# Substitutions in a nanobody directed at an Acidobacteriaceae glyoxalase-family protein

The target was a glyoxalase/bleomycin resistance protein/dioxygenase from Acidobacteriaceae, possibly one domain of it. Its site combined largely hydrophobic strands with neighbouring loops. All structures and outcomes reported here came from computation, and none was measured.

Target sequence: MQLPFVHVELNTKDLEKTKAFYGELCGWEFNDATTEMGPYTTFLQGTLPSGGITTILDAPSPWLPYIGVEDIQAATDKAASLGANVFLRGHEVANVGWLSLLFDPNGTMVGLFQPVKM

Starting nanobody: QVQLQESGGGLVQAGGSLRVSCAASGRLSRHYLMAWFRQAPGKEREFLAAMFSSGFPGYGDSVRGRFTISRDYAKNSVDLQLDGLRPEDTAVYYCAAAELSYSYINLNNFDYWGQGTQVTVSS

Predicted structure:
């Protein structure tokens, strides 16, 4: 079974500058929310993949893709068995789902995401 | 130029605790990742924990729930609290730092490494 990308996230050091750039370049409209991990800005809500912007790492980083999974714990276990290093395992985001953050065998950061079921 | 110095290793009985510290000489940029690794004889280096300059932490599976990474502002260090130690935790513990102002987050690309501190856990 081929698993899709479901979300793409940018960690930025300057939210307003980021919103201004992508708003002008792409016409994206932004929705500012608050999560348990802090402020979070969304765009392309209702599309696949959707998008997000956060400042939680306070560091410039590449876009972080999230791969949609059916079982966050099983998928994280499989990634680890394939040589990934787990950084954050199965963190629950209330009413949204669960995420893991991993470093793949080449050290590249990637996310896994299990949405809540309807 | 940044130099990292680990301290706090030693001999401890199984079930015990130690705190290892990583002090940096020189200045890291505003955006960095500090990490702890360990390596036992004949084994590959293992990721344990890391903390971004923002204070956001992450933990490897083998140590989740037992080890805690923190910043000690009084000592200007990034510490790793080692609780519930087991003989399998015997290793040299290394601190590493990556400058994120000029590079992407990548676990295999740390700019600075400490000399390591030995942790030995007796049964």
């Amino acid at each position: 079974m081929q698993l899709p990308f479901v979300h793409v996230e940018l960690n930025t050091k300057d939210l307003e500058k980021t919103k201004a750039f992508y708003g002008e370049l792409c016409g994206w409209e932004f929705n500012d929310a608050t999560t348990e991990m802090g402020p979070y800005t969304t765009f392309l809500q209702g599309t696949l993949p959707s998008g997000g912007i956060t400042t939680i790492l306070d560091a410039p980083s590449p876009w972080l893709p999230y791969i949609g999974v059916e079982d966050i714990q099983a998928a994280t276990d499989k990634a680890a068995s394939l040589g990934a290093n787990v950084f954050l395992r199965g963190h629950e985001v209330a009413n949204v789902g669960w995420l893991s953050l991993l470093f793949d065998p080449n050290g590249t950061m990637v996310g896994l995401f299990q949405p809540v079921k309807m | 130029q940044v130099q990292l110095q680990e301290s706090g290793g030693g001999l401890v009985q199984a079930g015990g605790s130690l705190r290892v510290s990583c002090a940096a000489s020189g200045r890291l940029s505003r955006h960095y990742l500090m990490a702890w690794f360990r390596q036992a004889p004949g084994k590959e280096r293992e990721f344990l924990a890391a903390m971004f300059s923002s204070g956001f932490p992450g933990y490897g599976d083998s140590v989740r729930g037992r080890f805690t990474i923190s910043r000690d502002y009084a000592k200007n260090s990034v510490d790793l609290q080692l609780d519930g130690l087991r003989p399998e935790d015997t290793a040299v513990y290394y601190c590493a730092a990556a400058e994120l102002s000029y590079s992407y987050i990548n676990l295999n690309n740390f700019d600075y490494w400490g000399q390591g501190t030995q942790v030995t856990v007796s049964s």

Residues are numbered sequentially along each chain, without an antibody numbering scheme. Each variant was compared with the parent sequence, the best design up to that point.

Variant 1. H31R/G58S was predicted to be very harmful, and no reliable complex emerged. In CDR1, His31 had rested against target Lys13 and Asp58 to Pro60, hydrogen-bonding to the Asp58 backbone. Arginine may suit the neighbouring lysine poorly, while serine may have crowded target Phe87, which CDR2 Gly58 had grazed.

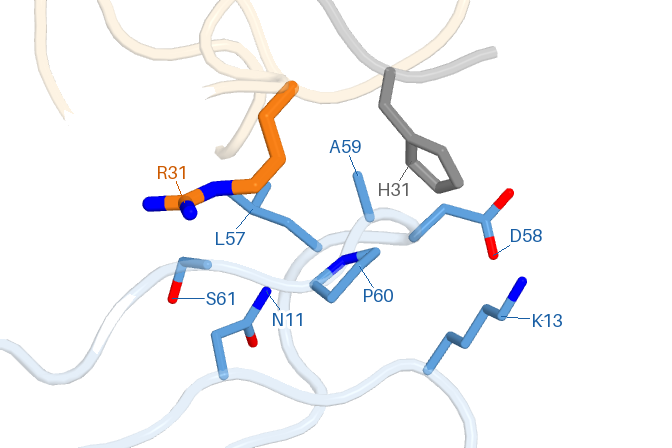
H31R near target Lys13, Asp58 and Pro60, with the old side chain gray, the new one orange and the target blue. Each close-up shows one of several predicted models, with close polar atoms joined by dashes; the text follows the consensus of the predictions, so the two can differ.

Variant 2. S54H/N108Q was a much poorer predicted binder, with no dependable pose. CDR2 Ser54 and CDR3 Asn108 had hydrogen-bonded to the backbone of target Ile56 and Asn106, respectively. Larger side chains may not fit such short-range bonds.

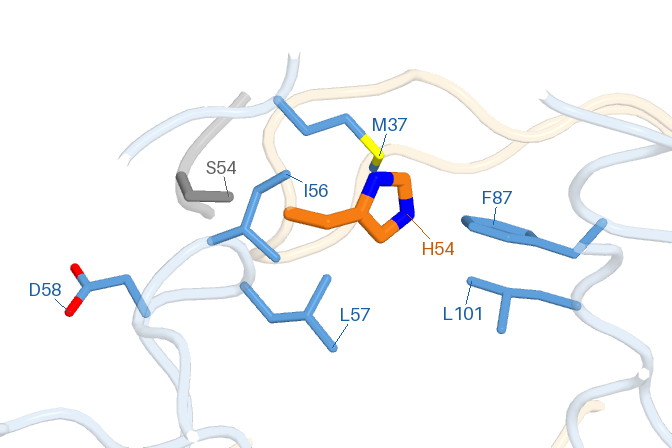
S54H, overlaid on the parent's pose, near target Ile56, Leu57 and Asp58.

Variant 3. S53R/L100A was also predicted to be very harmful, leaving the binding mode unresolved. CDR2 Ser53 had only brushed target Leu57 and Asp58, and CDR3 Leu100 had lain against target Ala59. Added bulk at 53 or lost hydrophobic cover at 100 could have been responsible.

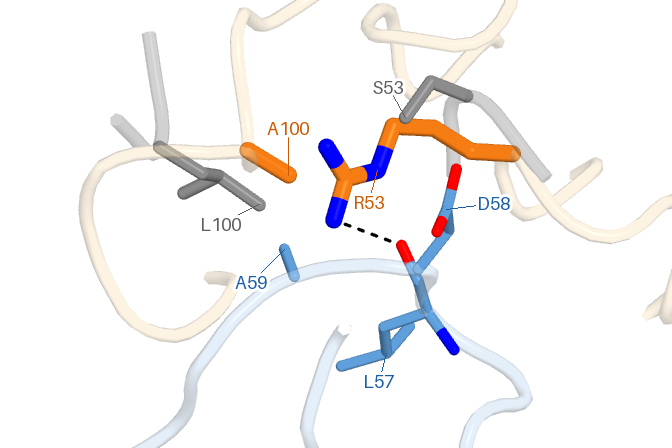
S53R and L100A near target Leu57, Asp58 and Ala59.

Variant 4. E99D/F110M was a better predicted binder and became the parent sequence. Neither CDR3 position touched the target consistently, before or after. However, binder Asn108 gained a hydrogen bond to the target Pro105 backbone and packing against target Asn106 and Gly107, suggesting an indirect adjustment of the loop.

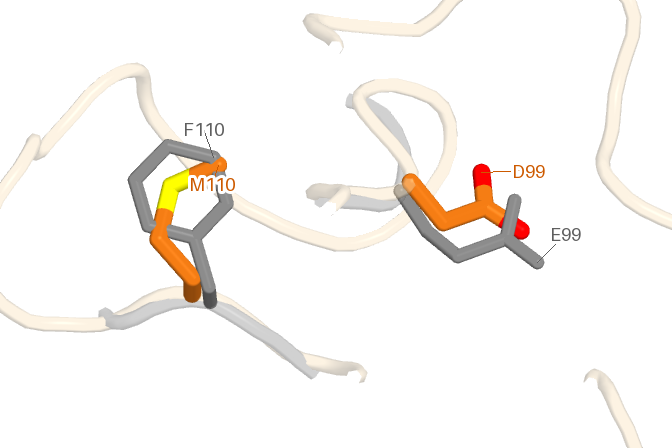
E99D and F110M, with no target residue close enough to draw.

Variant 5. P57T/I105L was predicted to be helpful and was carried forward. CDR3 Leu105 kept isoleucine's contact with target Phe103 and also reached Met109, perhaps because its branching suited this hydrophobic patch. CDR2 Thr57, like proline, merely grazed target Phe87. Elsewhere, binder Phe47 gained packing with target Phe87, and binder Phe56 with target Leu101.

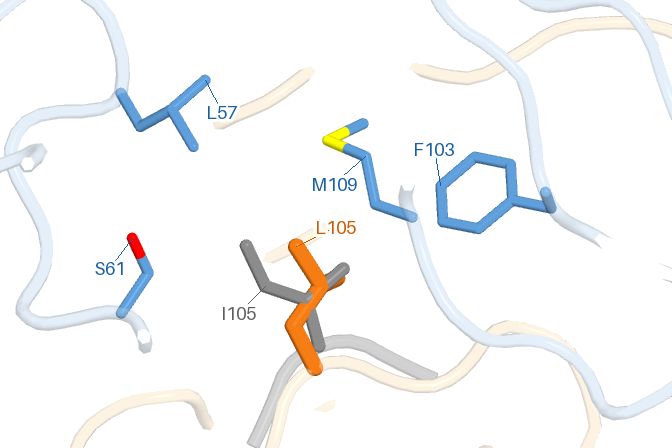
I105L beside target Phe103 and Met109.

Variant 6. S54T/Y104F gave a poorer predicted binder. Thr54 kept the hydrogen bond to target Ile56 and added packing along Ile56 to Asp58. In CDR3, however, Phe104 largely lost tyrosine's contact with target Pro62, and binder Phe47 left target Phe87. These losses may have outweighed the extra packing.

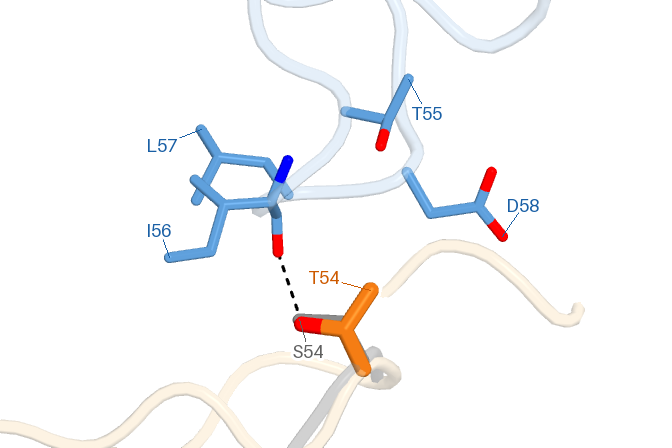
S54T beside target Ile56, Leu57 and Asp58.

Variant 7. F56W/N108S was predicted to be very harmful. In CDR2, Trp56 touched the same target residues as phenylalanine: Met37, Ile56, Leu57, Phe87 and Leu101. Ser108 bonded to the backbone of target Asn106 and Gly107 but lost asparagine's packing and its Pro105 bond, and binder Phe47 again left target Phe87. A looser CDR3 or an oversized indole may have contributed.

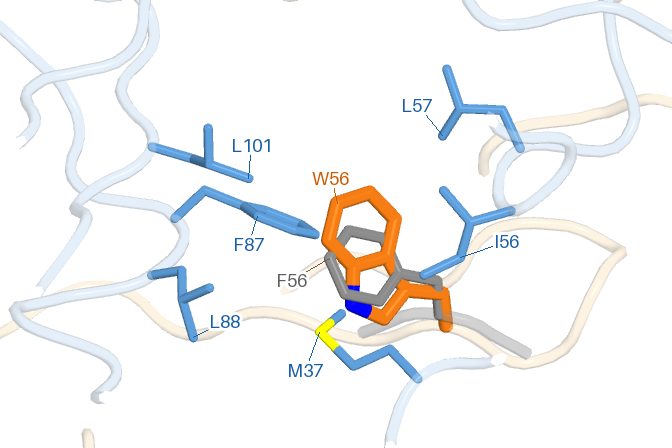
F56W among target Met37, Ile56, Leu57, Phe87 and Leu101.

Variant 8. A50L/G58L yielded a far poorer predicted binder that could not be placed reliably. In CDR2, Ala50 had packed against target Phe87, with Gly58 at the ring's edge. Two leucines probably left too little room for it.

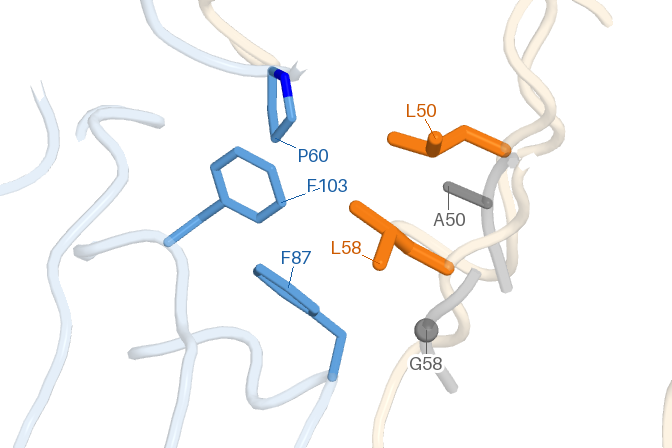
A50L and G58L near target Phe87 and Phe103.

Variant 9. H31R/T57P was predicted to do considerable harm. Arg31 touched only target Pro60, giving up histidine's contacts with Lys13, Asp58 and Ala59, including the hydrogen bond. The restored Pro57 still grazed target Phe87, but binder Phe56 lost target Leu101. Together with variant 1, this suggested a preference for histidine at 31, although H31R was never tested alone.

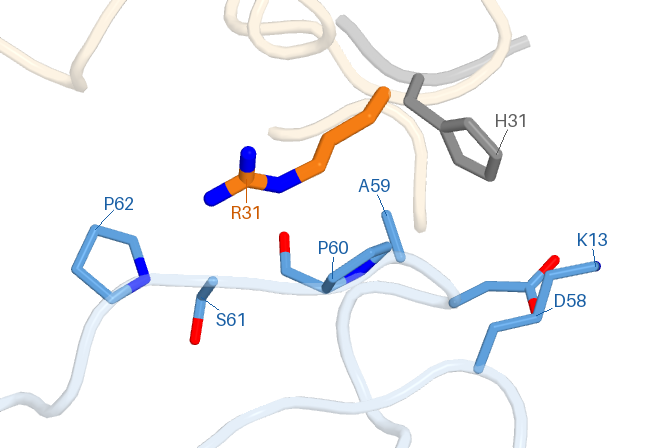
H31R near target Lys13, Asp58, Ala59 and Pro60.

Variant 10. A50V/Y59R was a poorer predicted binder. Val50 still packed against target Phe87, CDR2 Arg59 kept tyrosine's backbone bond to it, and binder Asp61 gained a backbone bond to target Val86. Yet binder Phe52 and Phe56 both lost target Phe87, and Phe56 also lost Leu101. The larger valine may have disturbed this aromatic cluster.

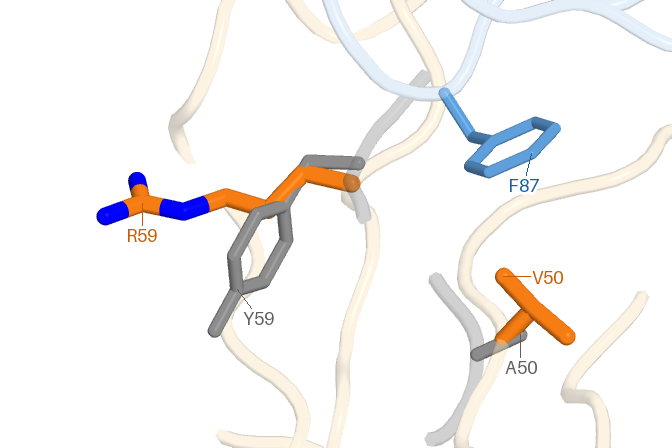
A50V and Y59R beside target Phe87.

Variant 11. N106L/N108L was predicted to be severely harmful, and no trustworthy pose remained. Both CDR3 asparagines had hydrogen-bonded to the backbone of the target's Pro105 to Gly107 loop. Leucine is similar in size, but its side chain cannot form hydrogen bonds, which probably explained the result.

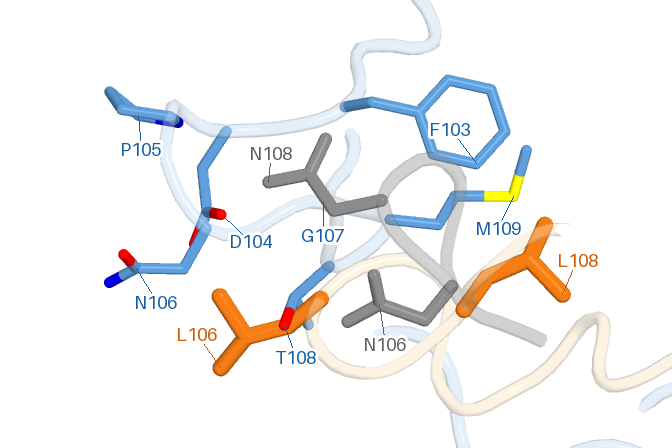
N106L and N108L, overlaid on the parent's pose, near target Pro105, Asn106 and Gly107.

Variant 12. Y59P/Y104R was predicted to be helpful and became the parent sequence. Pro59, which has no backbone NH, lost the bond to target Phe87 but packed against Leu88, while binder Gly60 took over backbone bonding to Phe87. Arg104 retained contact with target Pro62, plausibly through its long aliphatic stem. Binder Phe47 lost target Phe87 here too, so that contact appeared dispensable.

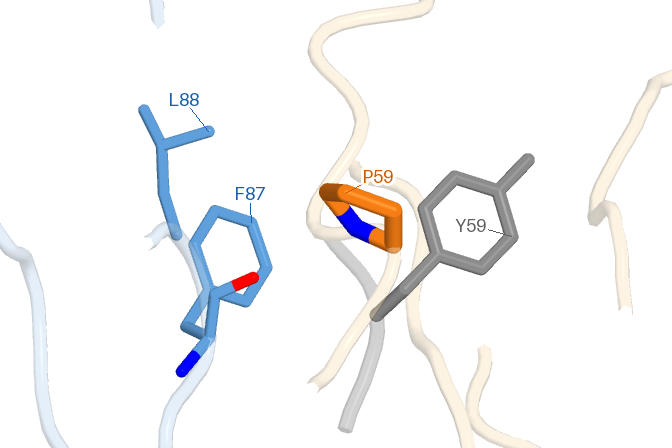
Y59P beside target Phe87 and Leu88.

Variant 13. R30K/F56N produced a much poorer predicted binder. Asn56 kept target Ile56 and Leu57 but lost Met37, Phe87 and Leu101, while CDR1 Lys30 lost arginine's faint contact with target Asp58. The likelier cause was the small polar residue at 56, which left a hydrophobic pocket underfilled.

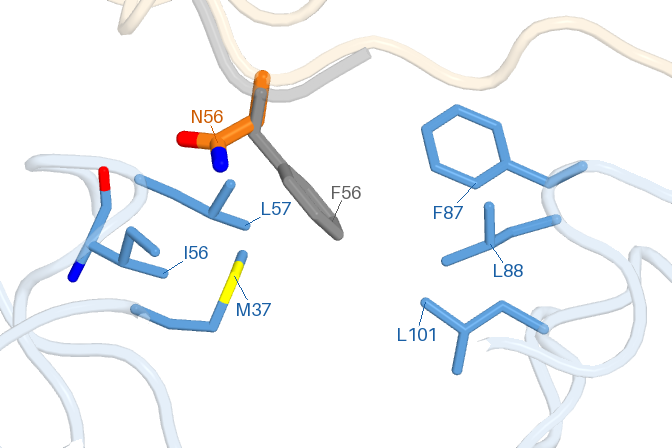
F56N among target Met37, Ile56, Leu57, Phe87 and Leu101.

Variant 14. L33S/L107F was predicted to be very harmful, with no credible complex. CDR3 Leu107 had fitted against target Asn85 and Phe103 while pairing its backbone with Gly107, and CDR1 Leu33 had skimmed target Phe103. A rigid ring might disrupt that fit, and serine might weaken the surrounding hydrophobic support.

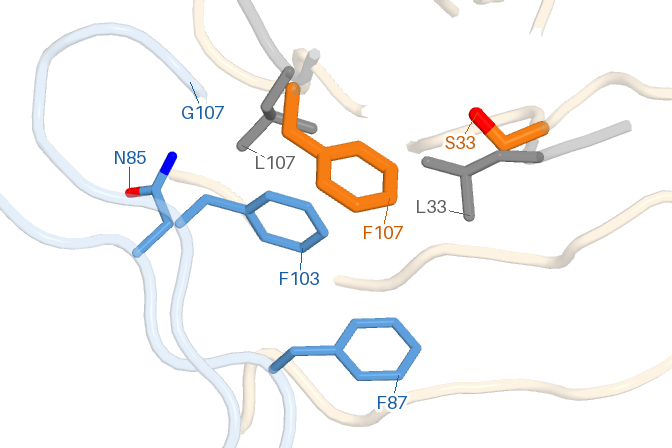
L33S and L107F near target Asn85, Phe87, Phe103 and Gly107.

Variant 15. F52I/S54L was a far poorer predicted binder and had no settled pose. CDR2 Phe52 had spanned target Leu57, Phe87 and Met109, a surface that isoleucine may be too small to cover. Leu54 also lacked the hydroxyl with which serine could bond to the target Ile56 backbone.

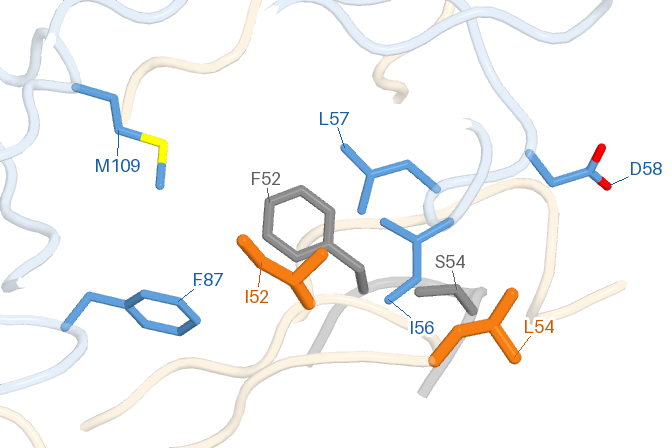
F52I and S54L near target Ile56, Leu57, Phe87 and Met109.

Variant 16. L107N/N108Y was predicted to be very harmful, again without a reliable pose. The pair put a polar amide where leucine had met target Phe103, and a bulky ring where asparagine had bonded to target Pro105 and Asn106. Either mismatch could have dislodged CDR3.

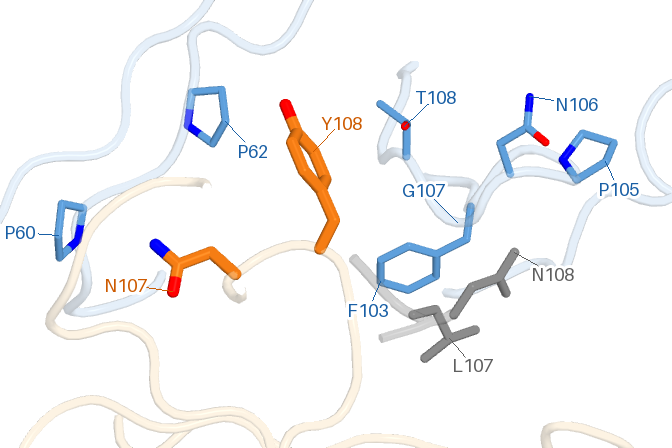
L107N and N108Y, overlaid on the parent's pose, near target Phe103, Pro105, Asn106 and Gly107.

The best design was variant 12, which carried P57T/Y59P/E99D/Y104R/I105L/F110M. It was a far better predicted binder than the starting nanobody, and its interface was modelled with confidence.

Final sequence: QVQLQESGGGLVQAGGSLRVSCAASGRLSRHYLMAWFRQAPGKEREFLAAMFSSGFTGPGDSVRGRFTISRDYAKNSVDLQLDGLRPEDTAVYYCAAADLSYSRLNLNNMDYWGQGTQVTVSS

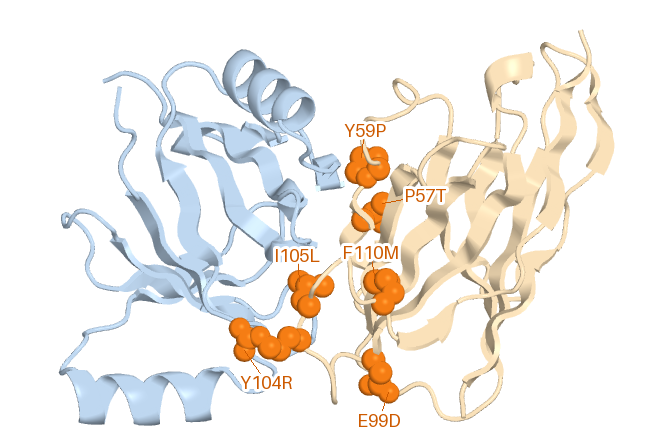
The final complex, with the target pale blue, the binder pale orange and the substituted side chains as orange spheres.

Because substitutions came in pairs, preferences at single positions remained inferences. The predictions favored hydrophobic cover for target Leu57, Phe87, Leu101, Phe103 and Met109, supplied by binder Phe52, Phe56, Leu105 and Leu107, with small residues at binder positions 50 and 58 beside Phe87. Around this core, they favored compact polar side chains bonding to target backbone: binder His31, Ser54, Asn106 and Asn108. Binder Pro59 and Gly60 engaged the strand at target Phe87 and Leu88, binder Asp61 formed a salt bridge with target Arg89, and binder Arg104 covered target Pro62. The predictions argued against added bulk at binder positions 50, 54 and 58, polar residues at 56 or 107, arginine at 31, and replacing Asn108, which was changed only in much poorer variants.